User: An arginine projects from a loop on this target, a lipocalin-like domain-containing protein from Bacteroidota, and a small helical binder sits against it.

The target sequence is: MKKFLLTALIVFASTAGYAQKIDVDKDSGLITVDGRSYAKLIKENAPGQLGINKNFTITNLAGDELLYFVFTQEPERNRMGYETGKILTYYTLNFINSGGTGRRNGTMRAGGAAKLVAKNKLIVDGQIDPAAEKKFLLKYRNR

The starting minibinder is: EDDLFKEVLKNEESIVKVLKEFGEDLMKAKDDDEYDKVFNKYQSALALIGKKPEYYKGIEDVLKEYLEIAKEKGNEELYDDFKDMLKYVEKRQ

A model of the two together, with the target as the first chain:
Amino acid sequence: MKKFLLTALIVFASTAGYAQKIDVDKDSGLITVDGRSYAKLIKENAPGQLGINKNFTITNLAGDELLYFVFTQEPERNRMGYETGKILTYYTLNFINSGGTGRRNGTMRAGGAAKLVAKNKLIVDGQIDPAAEKKFLLKYRNR
Amino acid sequence: EDDLFKEVLKNEESIVKVLKEFGEDLMKAKDDDEYDKVFNKYQSALALIGKKPEYYKGIEDVLKEYLEIAKEKGNEELYDDFKDMLKYVEKRQ
């Protein structure tokens, strides 16, 4: 009785719009998707930002580097070319093997970077999937 | 958000105020998405503060305060972030 009720509830909750559980291990950088090993993340301090922002390197499980997230800042400028006093913050995304580049506005942490990679299914069989990359870069243009 | 970078440009007192507000907002965040939203809200101010090493000594106490709060509350993410900021500031004096 109790075992059936618990099993039925778990299955229903899993199919009722449950988002993937994407985690990054703090020590190893292992990215898991629903508990399965997916990729690895290496974080390094980005310069000049009180040390709170990071660059990320996404590797496959073998450690081959696939994608860089580069923390990027520039002064905001108005249409006349004058600085507004605001700093624009974004990540420049560099696909290492293809040379493709993208841009994701705002900041993110390791968990955010992992979610972006996993949810867009960028890595298949230890390599960047070219179709997924193309679709991704249409959404995250580096303009 | 827009008013934050104006406040940061004024003086040390305003910079300390902004960092305290940043720390308080981070403590209120209940998940990664809320935490990231706070980082995005303060990003311009933090970038400008990072370019003003003449204020690093004056903000050190605020960074230590939130480091201790994070330790006391068991907030590992807040602890790691303020530890990184304190290291950054200490190395550049």
């Amino acid at each position: 009785m109790k075992k059936f009720l618990l099993t039925a509830l778990i299955v229903f909750a899993s199919t009722a719009g449950y988002a993937q559980k994407i985690d990054v291990d703090k020590d190893s950088g292992l990215i898991t998707v629903d508990g399965r090993s997916y990729a690895k993340l290496i974080k390094e301090n980005a310069p000049g930002q009180l040390g709170i922002n990071k660059n990320f390197t996404i590797t496959n499980l073998a450690g081959d580097e696939l994608l860089y997230f580069v923390f990027t800042q520039e002064p905001e400028r108005n249409r006349m070319g004058y600085e507004t006093g605001k700093i624009l913050t974004y990540y420049t995304l560099n696909f290492i093997n293809s040379g493709g580049t993208g841009r994701r506005n705002g900041t993110m942490r390791a968990g955010g970077a992992a979610k972006l990679v996993a949810k867009n299914k960028l890595i298949v069989d230890g390599q960047i999937d070219p179709a997924a990359e193309k679709k991704f870069l249409l959404k995250y243009r580096n303009r | 958000e827009d008013d934050l970078f104006k406040e940061v440009l004024k003086n040390e007192e305003s910079i300390v105020k902004v960092l305290k507000e940043f720390g308080e907002d981070l403590m209120k965040a209940k998940d990664d998405d809320e935490y990231d939203k706070v980082f995005n809200k303060y990003q311009s101010a933090l970038a400008l503060i990072g370019k003003k090493p003449e204020y690093y000594k004056g903000i050190e106490d605020v960074l230590k305060e939130y480091l201790e709060i994070a330790k006391e509350k068991g907030n590992e993410e807040l602890y790691d972030d303020f530890k990184d900021m304190l290291k950054y500031v200490e190395k550049r004096q």

How do the two meet?

Model: All structures and outcomes here are computed, and none is measured. The arginine, target R109, pairs with binder E77 and D81. Binder helices 3 and 5 also cover a greasy target loop bearing L50 and I52, and helix 3 reaches target I87. Each variant mutates the incumbent, the best binder so far, and is compared with it.

User: Take Q43I+Y56M. Binder Q43 hydrogen-bonds to target N53, and Y56 lies against target L50.

Model: The predicted effect is neutral, so the starting design stays. I43 trades the hydrogen bond for packing on target T89, M56 has no lasting contact, and binder D36 picks up target M108. Gains and losses may cancel.

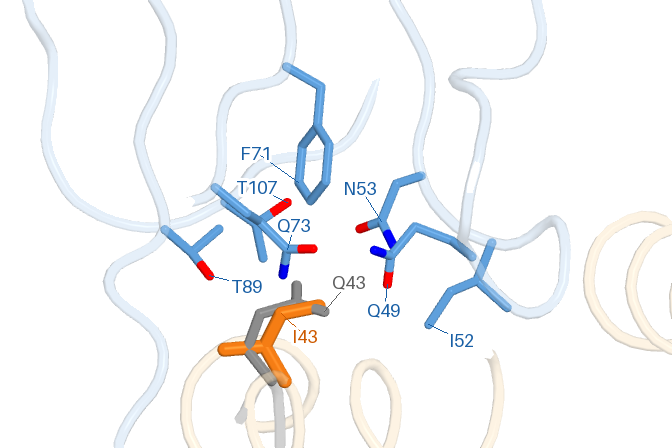
Q43I near target N53 and T89, with the old side chain gray, the new one orange and target residues blue. Each close-up shows one of several predicted models, with close polar atoms joined by dashes; the text goes by what most predictions agree on, which may be fewer bonds.

User: What about D81K+V89L? In helix 5, D81 forms a salt bridge with target R109, while V89 grazes target L50.

Model: This is a far poorer predicted binder, with no reliable placement on the target. Putting a positive charge beside R109 is the likely problem, though V89L may contribute.

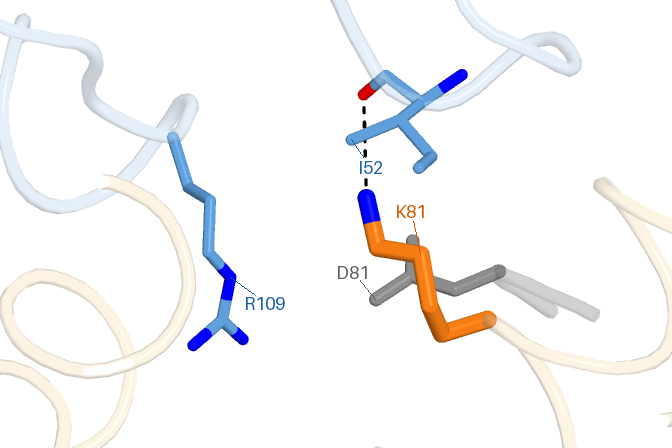
D81K beside target I52 and R109.

User: In D2S+L46N+D80A, D2 has no stable partner, L46 rests on target I52, and D80 pairs with target K26.

Model: It underperforms in silico. S2 and A80 hold no contact, N46 only brushes L50 and I52, and binder E76 also loses K26. Weaker hydrophobic cover and lost charge pairing could both matter.

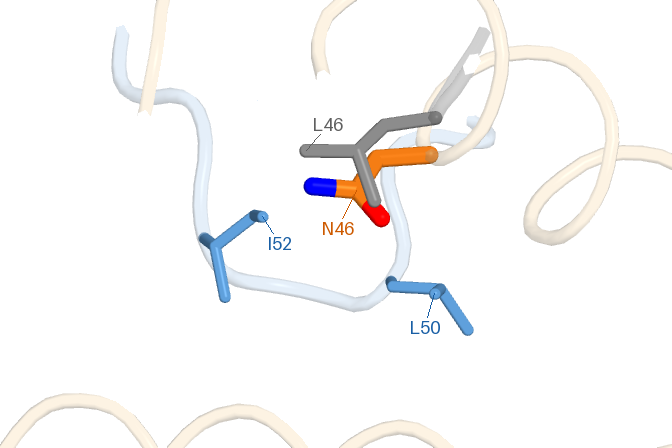
L46N with target L50 and I52.

User: And N40F+K51R? N40, in helix 3, sits on target G106 and T107 and hydrogen-bonds to the T107 backbone; K51 skims target I87.

Model: The modelled interface deteriorates. F40 hardly reaches that loop, and R51 still just skims I87. Phenylalanine's side chain cannot replace the hydrogen bond, which plausibly explains the decline.

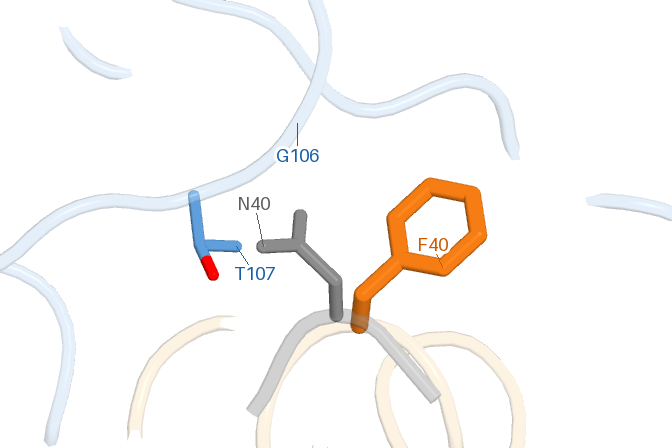
N40F at target G106 and T107.

User: M85V+Y88L changes helix 5, where M85 covers target L50 and I52, and Y88 covers target G48, L50 and G51.

Model: The pair is predicted to improve binding and becomes the incumbent. V85 keeps both partners, while L88 keeps only L50. Binder E77 gains a salt bridge to target K43, and Q43 reaches target T107, although bridges to target K26 and K54 from E76 and D84 disappear. The smaller side chains may let the binder settle differently.

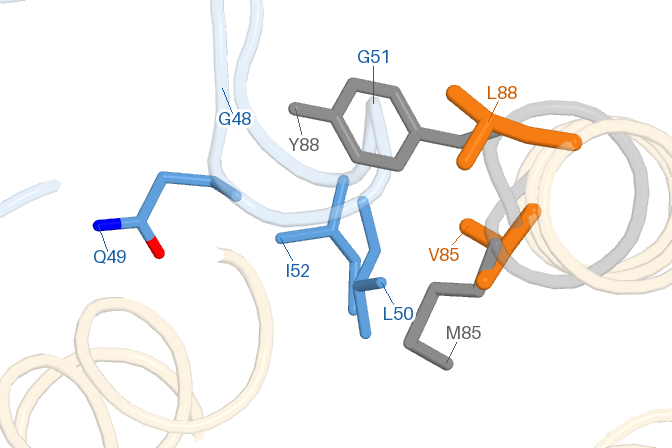
Y88L and M85V over target G48, L50, G51 and I52.

User: How does D33Y+Y35H fare? In helix 3, D33 bridges to target K115, and Y35 lightly touches target R109.

Model: The predicted effect is strongly negative, and the binder has no dependable pose. Losing the acid opposite K115 may be responsible, but Y35H could also disturb the binder's own packing.

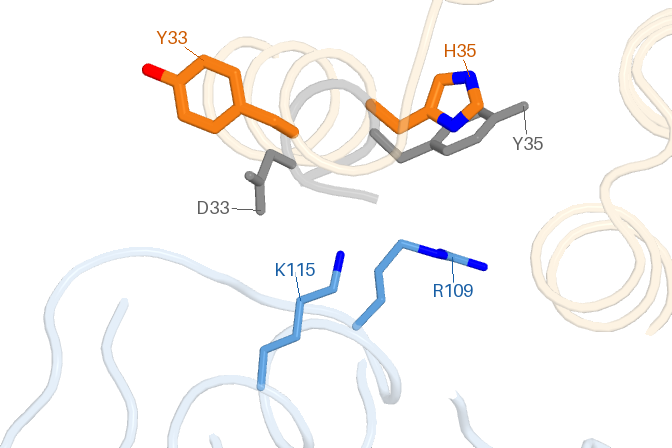
Y35H and D33Y near target R109 and K115.

User: Consider D2Q+F22I+L78F. D2 grazes target K86, L78 grazes target R109, and F22 in helix 2 has no steady partner.

Model: It underperforms badly in silico, without a credible docked position. Such marginal contacts don't explain that; reshaping two hydrophobic residues might upset the helical bundle.

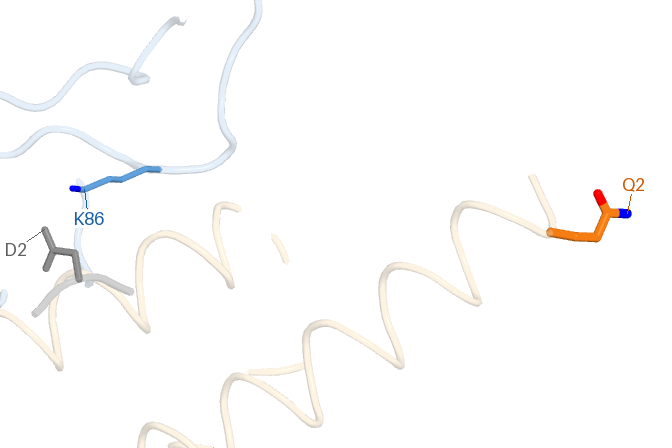
D2Q near target K86, with the variant superimposed on the earlier design's pose.

User: Then D81E+L88Y? D81 now pairs with target K43, K54 and R109, and L88 touches target L50.

Model: This variant is a poorer predicted binder. Y88 adds target G51, but E81 keeps only R109, and binder E77 loses K43. The longer acid seems to fit the lysine cluster less well in this setting.

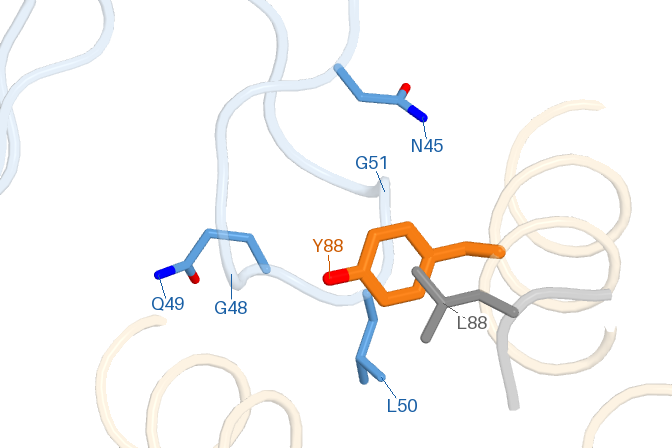
L88Y beside target G48, L50 and G51.

User: A47V+Y56R replaces A47, which faces target I87, and Y56, which leans on target L50 from helix 4.

Model: It is predicted to impair binding severely, leaving the pose uncertain. Arginine is an awkward neighbour for a leucine, and branched valine is less comfortable in a helix than alanine, so either could contribute.

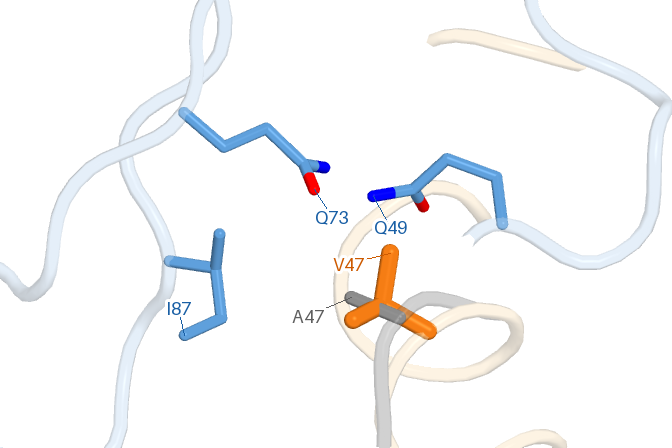
A47V near target Q73 and I87.

User: What happens with F22A+L88M? F22 makes no regular target contact, and L88 rests on target L50.

Model: The modelled interface deteriorates sharply, and no trustworthy pose emerges. Methionine is a mild substitution, so I suspect a cavity left inside the binder by F22A. Both variants altering F22 fare very poorly, though neither isolates it.

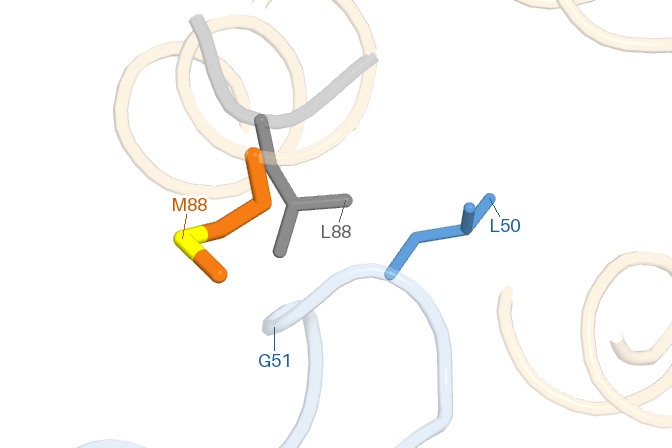
L88M by target L50 and G51, with the variant overlaid on the earlier design's pose.

User: Now D33A+D36S+L78E. D33 pairs with target K115; D36 contacts target M108 and hydrogen-bonds to the R109 backbone; L78 brushes R109.

Model: This is a much poorer predicted binder, with no convincing placement. Helix 3 loses acids facing a basic surface, and a probably buried leucine becomes charged. Their effects cannot be separated.

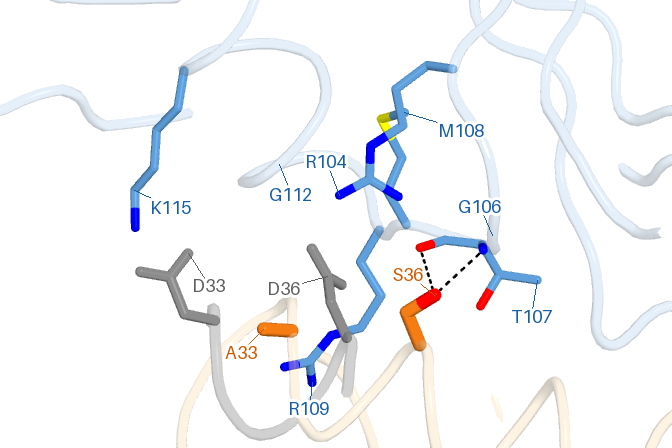
D36S and D33A near target M108, R109 and K115.

User: And A47Q+E76D+L88W? Those positions touch target I87, K26 and L50, respectively.

Model: It performs about the same in silico, and the incumbent stays. Q47 hydrogen-bonds to target Q73, D76 remains on K26, and W88 spreads across target G48 through G51. A large ring evidently fits, but the broader contact brings no net gain here.

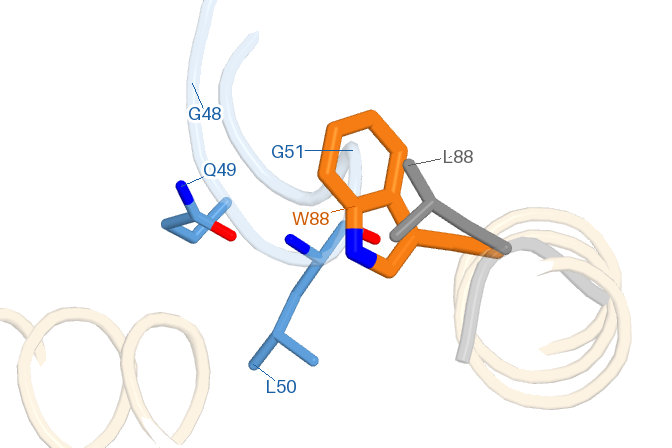
L88W against target G48, Q49, L50 and G51.

User: Next is D36E+V85M. D36 holds target M108 and the R109 backbone, and V85 covers target L50 and I52.

Model: The predicted effect is negative. E36 keeps its partners and adds a salt bridge to target R104, and M85 covers the same residues as valine. However, binder E77 and D81 lose target K43, and D81 loses its K54 bridge, perhaps outweighing the gain.

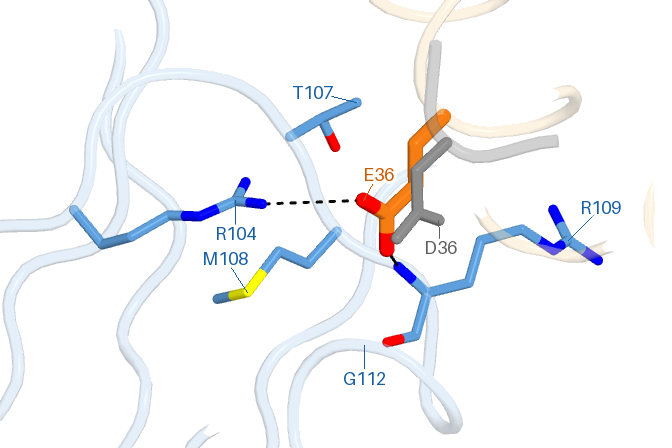
D36E among target R104, M108 and R109.

User: Suppose the pair is D36E+L88Y, again changing the residue on target M108 and R109, plus the leucine on target L50.

Model: That underperforms the incumbent in silico. E36 reaches R104 and Y88 adds target G48 and G51, but the hydrogen bond to the R109 backbone goes, as does binder E77's bridge to target K43. Those losses may tip the balance.

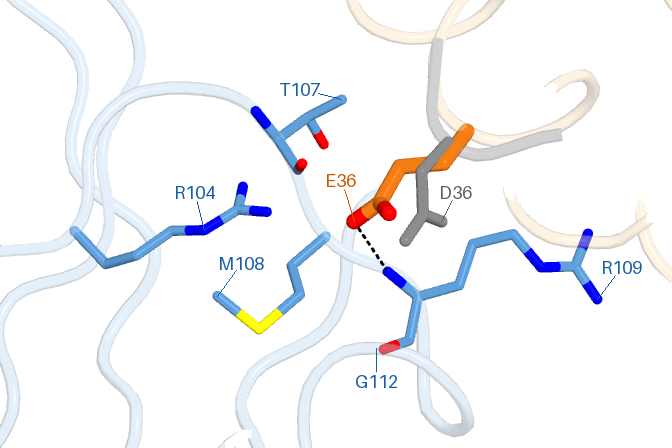
D36E near target R104, T107, M108 and R109.

User: What of L46F+G50K+V85F? In helix 3, L46 just reaches target Q49 and I52, and G50 grazes target L50. V85 lies on L50 and I52.

Model: The modelled interface improves, and all three mutations carry forward. F46 packs against I52, and F85 against L50 and I52. Binder K50 hydrogen-bonds to target Q49 and Q73 while lying along L50. The rings probably enclose the greasy loop more fully while lysine serves its polar rim, but no single mutation can take the credit.

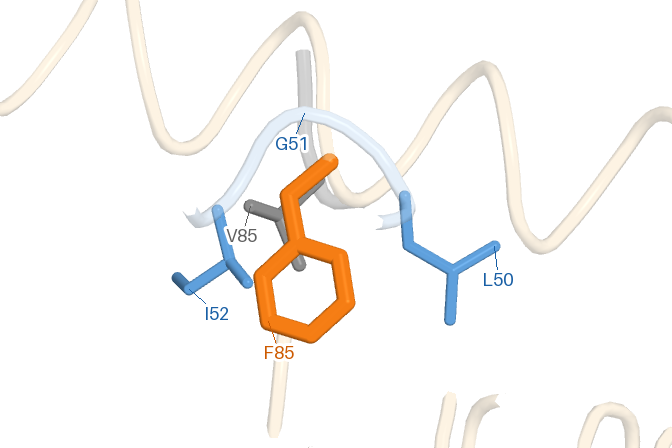
V85F against target L50, G51 and I52.

User: In E1M+F5R+D81E, neither E1 nor F5 holds a target contact, while D81 bridges to target K43, K54 and R109.

Model: The predicted effect is strongly negative. M1 and R5 remain unengaged, and E81 keeps K43 and R109 but merely packs against K54. That seems too little to explain the drop; F5R may disrupt helix 1's packing within the binder.

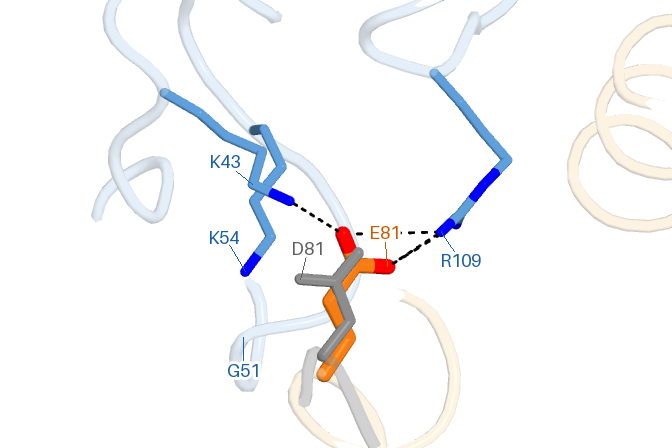
D81E with target K43, K54 and R109.

User: How does D36E+L88Y fare on this incumbent? D36 still holds target M108 and the R109 backbone, and L88 touches target L50.

Model: Here it outperforms in silico and becomes the incumbent. E36 bridges to R104 while keeping the backbone hydrogen bond, and Y88 covers target G48 and L50. Binder F46 gains L50, and D84 gains target N45 and G51. This pair did worse before L46F+G50K+V85F, so its value depends on those changes, perhaps through how they seat the helices.

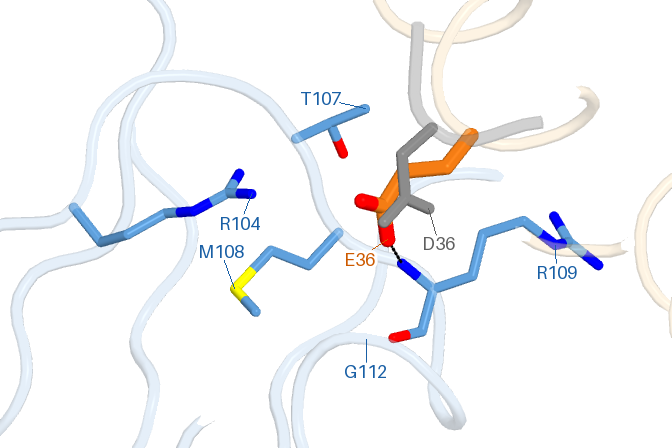
D36E beside target R104, M108 and R109.

User: Take A47K+D84S. A47 sits on target I87, and D84 hydrogen-bonds to target N45, touches G51 and pairs with K54.

Model: It is predicted to impair binding greatly. K47 stays on I87, and S84 keeps N45 and hydrogen-bonds to the G51 backbone, but the K54 bridge disappears. Binder D33 also loses target K115, and N40 its hydrogen bond to target T107. Making the binder more positive probably suits this basic site poorly.

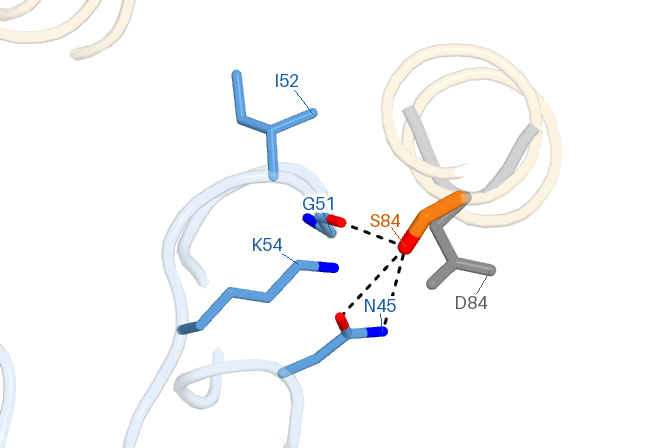
D84S near target N45, G51 and K54.

User: And A47Y+D81E? A47 contacts target I87, and D81 now bridges to target K54 and R109.

Model: Predicted binding is essentially unchanged, so the incumbent stands. Y47 touches target Q73 as well as I87, while E81 keeps R109 and exchanges the K54 bridge for one with K43. This looks like an even trade.

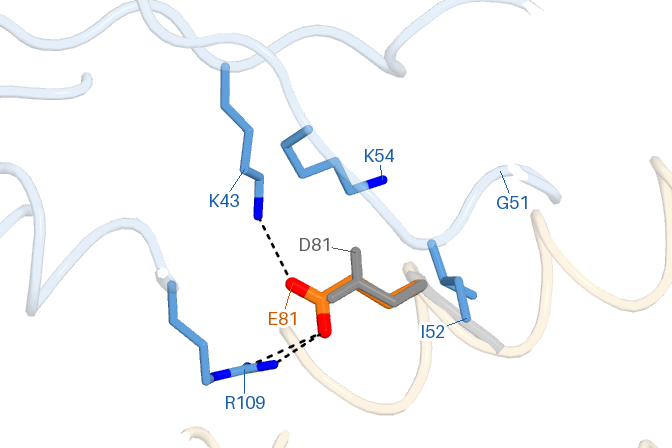
D81E among target K43, K54 and R109.

User: Which design comes out best, then?

Model: The best carries D36E+L46F+G50K+M85F relative to the start, with Y88 restored. It is a far better predicted binder than the starting design, and its modelled interface is confident.

Its sequence is: EDDLFKEVLKNEESIVKVLKEFGEDLMKAKDDDEYEKVFNKYQSAFALIKKKPEYYKGIEDVLKEYLEIAKEKGNEELYDDFKDFLKYVEKRQ

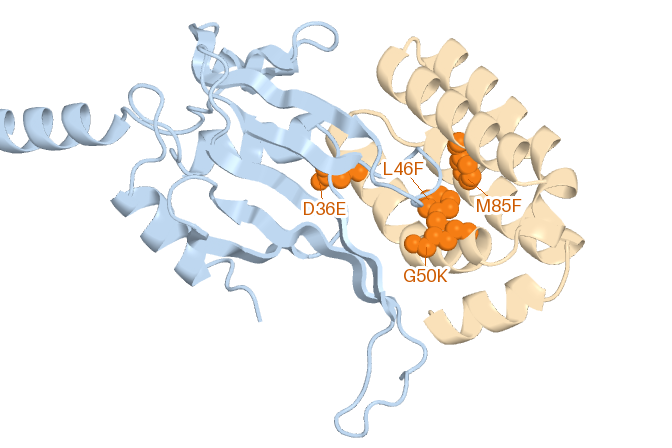
The whole final complex, with the target pale blue, the binder pale orange and side chains that differ from the start as orange spheres.

User: What does this target want from a binder?

Model: The predictions favor hydrophobic cover for target L50 and I52, supplied by binder F46 and F85, with Y88 alongside and K50 reaching the neighbouring glutamines. They also favor acids facing the target's basic residues: binder E77 and D81 at R109, D84 at K54, D80 at K26, D33 at K115 and E36 at R104. Glutamate at 81 appears in no improved variant, and E36 with Y88 helps only once F46, K50 and F85 are present.

Binder N40 and Q43 supply polar side chains for hydrogen bonds to the target's T107 backbone and N53. Alanine suffices at 47, against target I87, though variants with glutamine or tyrosine there hold level.

The predictions argue against removing those acids, adding positive charge near the target's basic residues, or making position 46 polar. They also suggest leaving binder F5, F22 and L78 alone, since these may support the fold despite little target contact.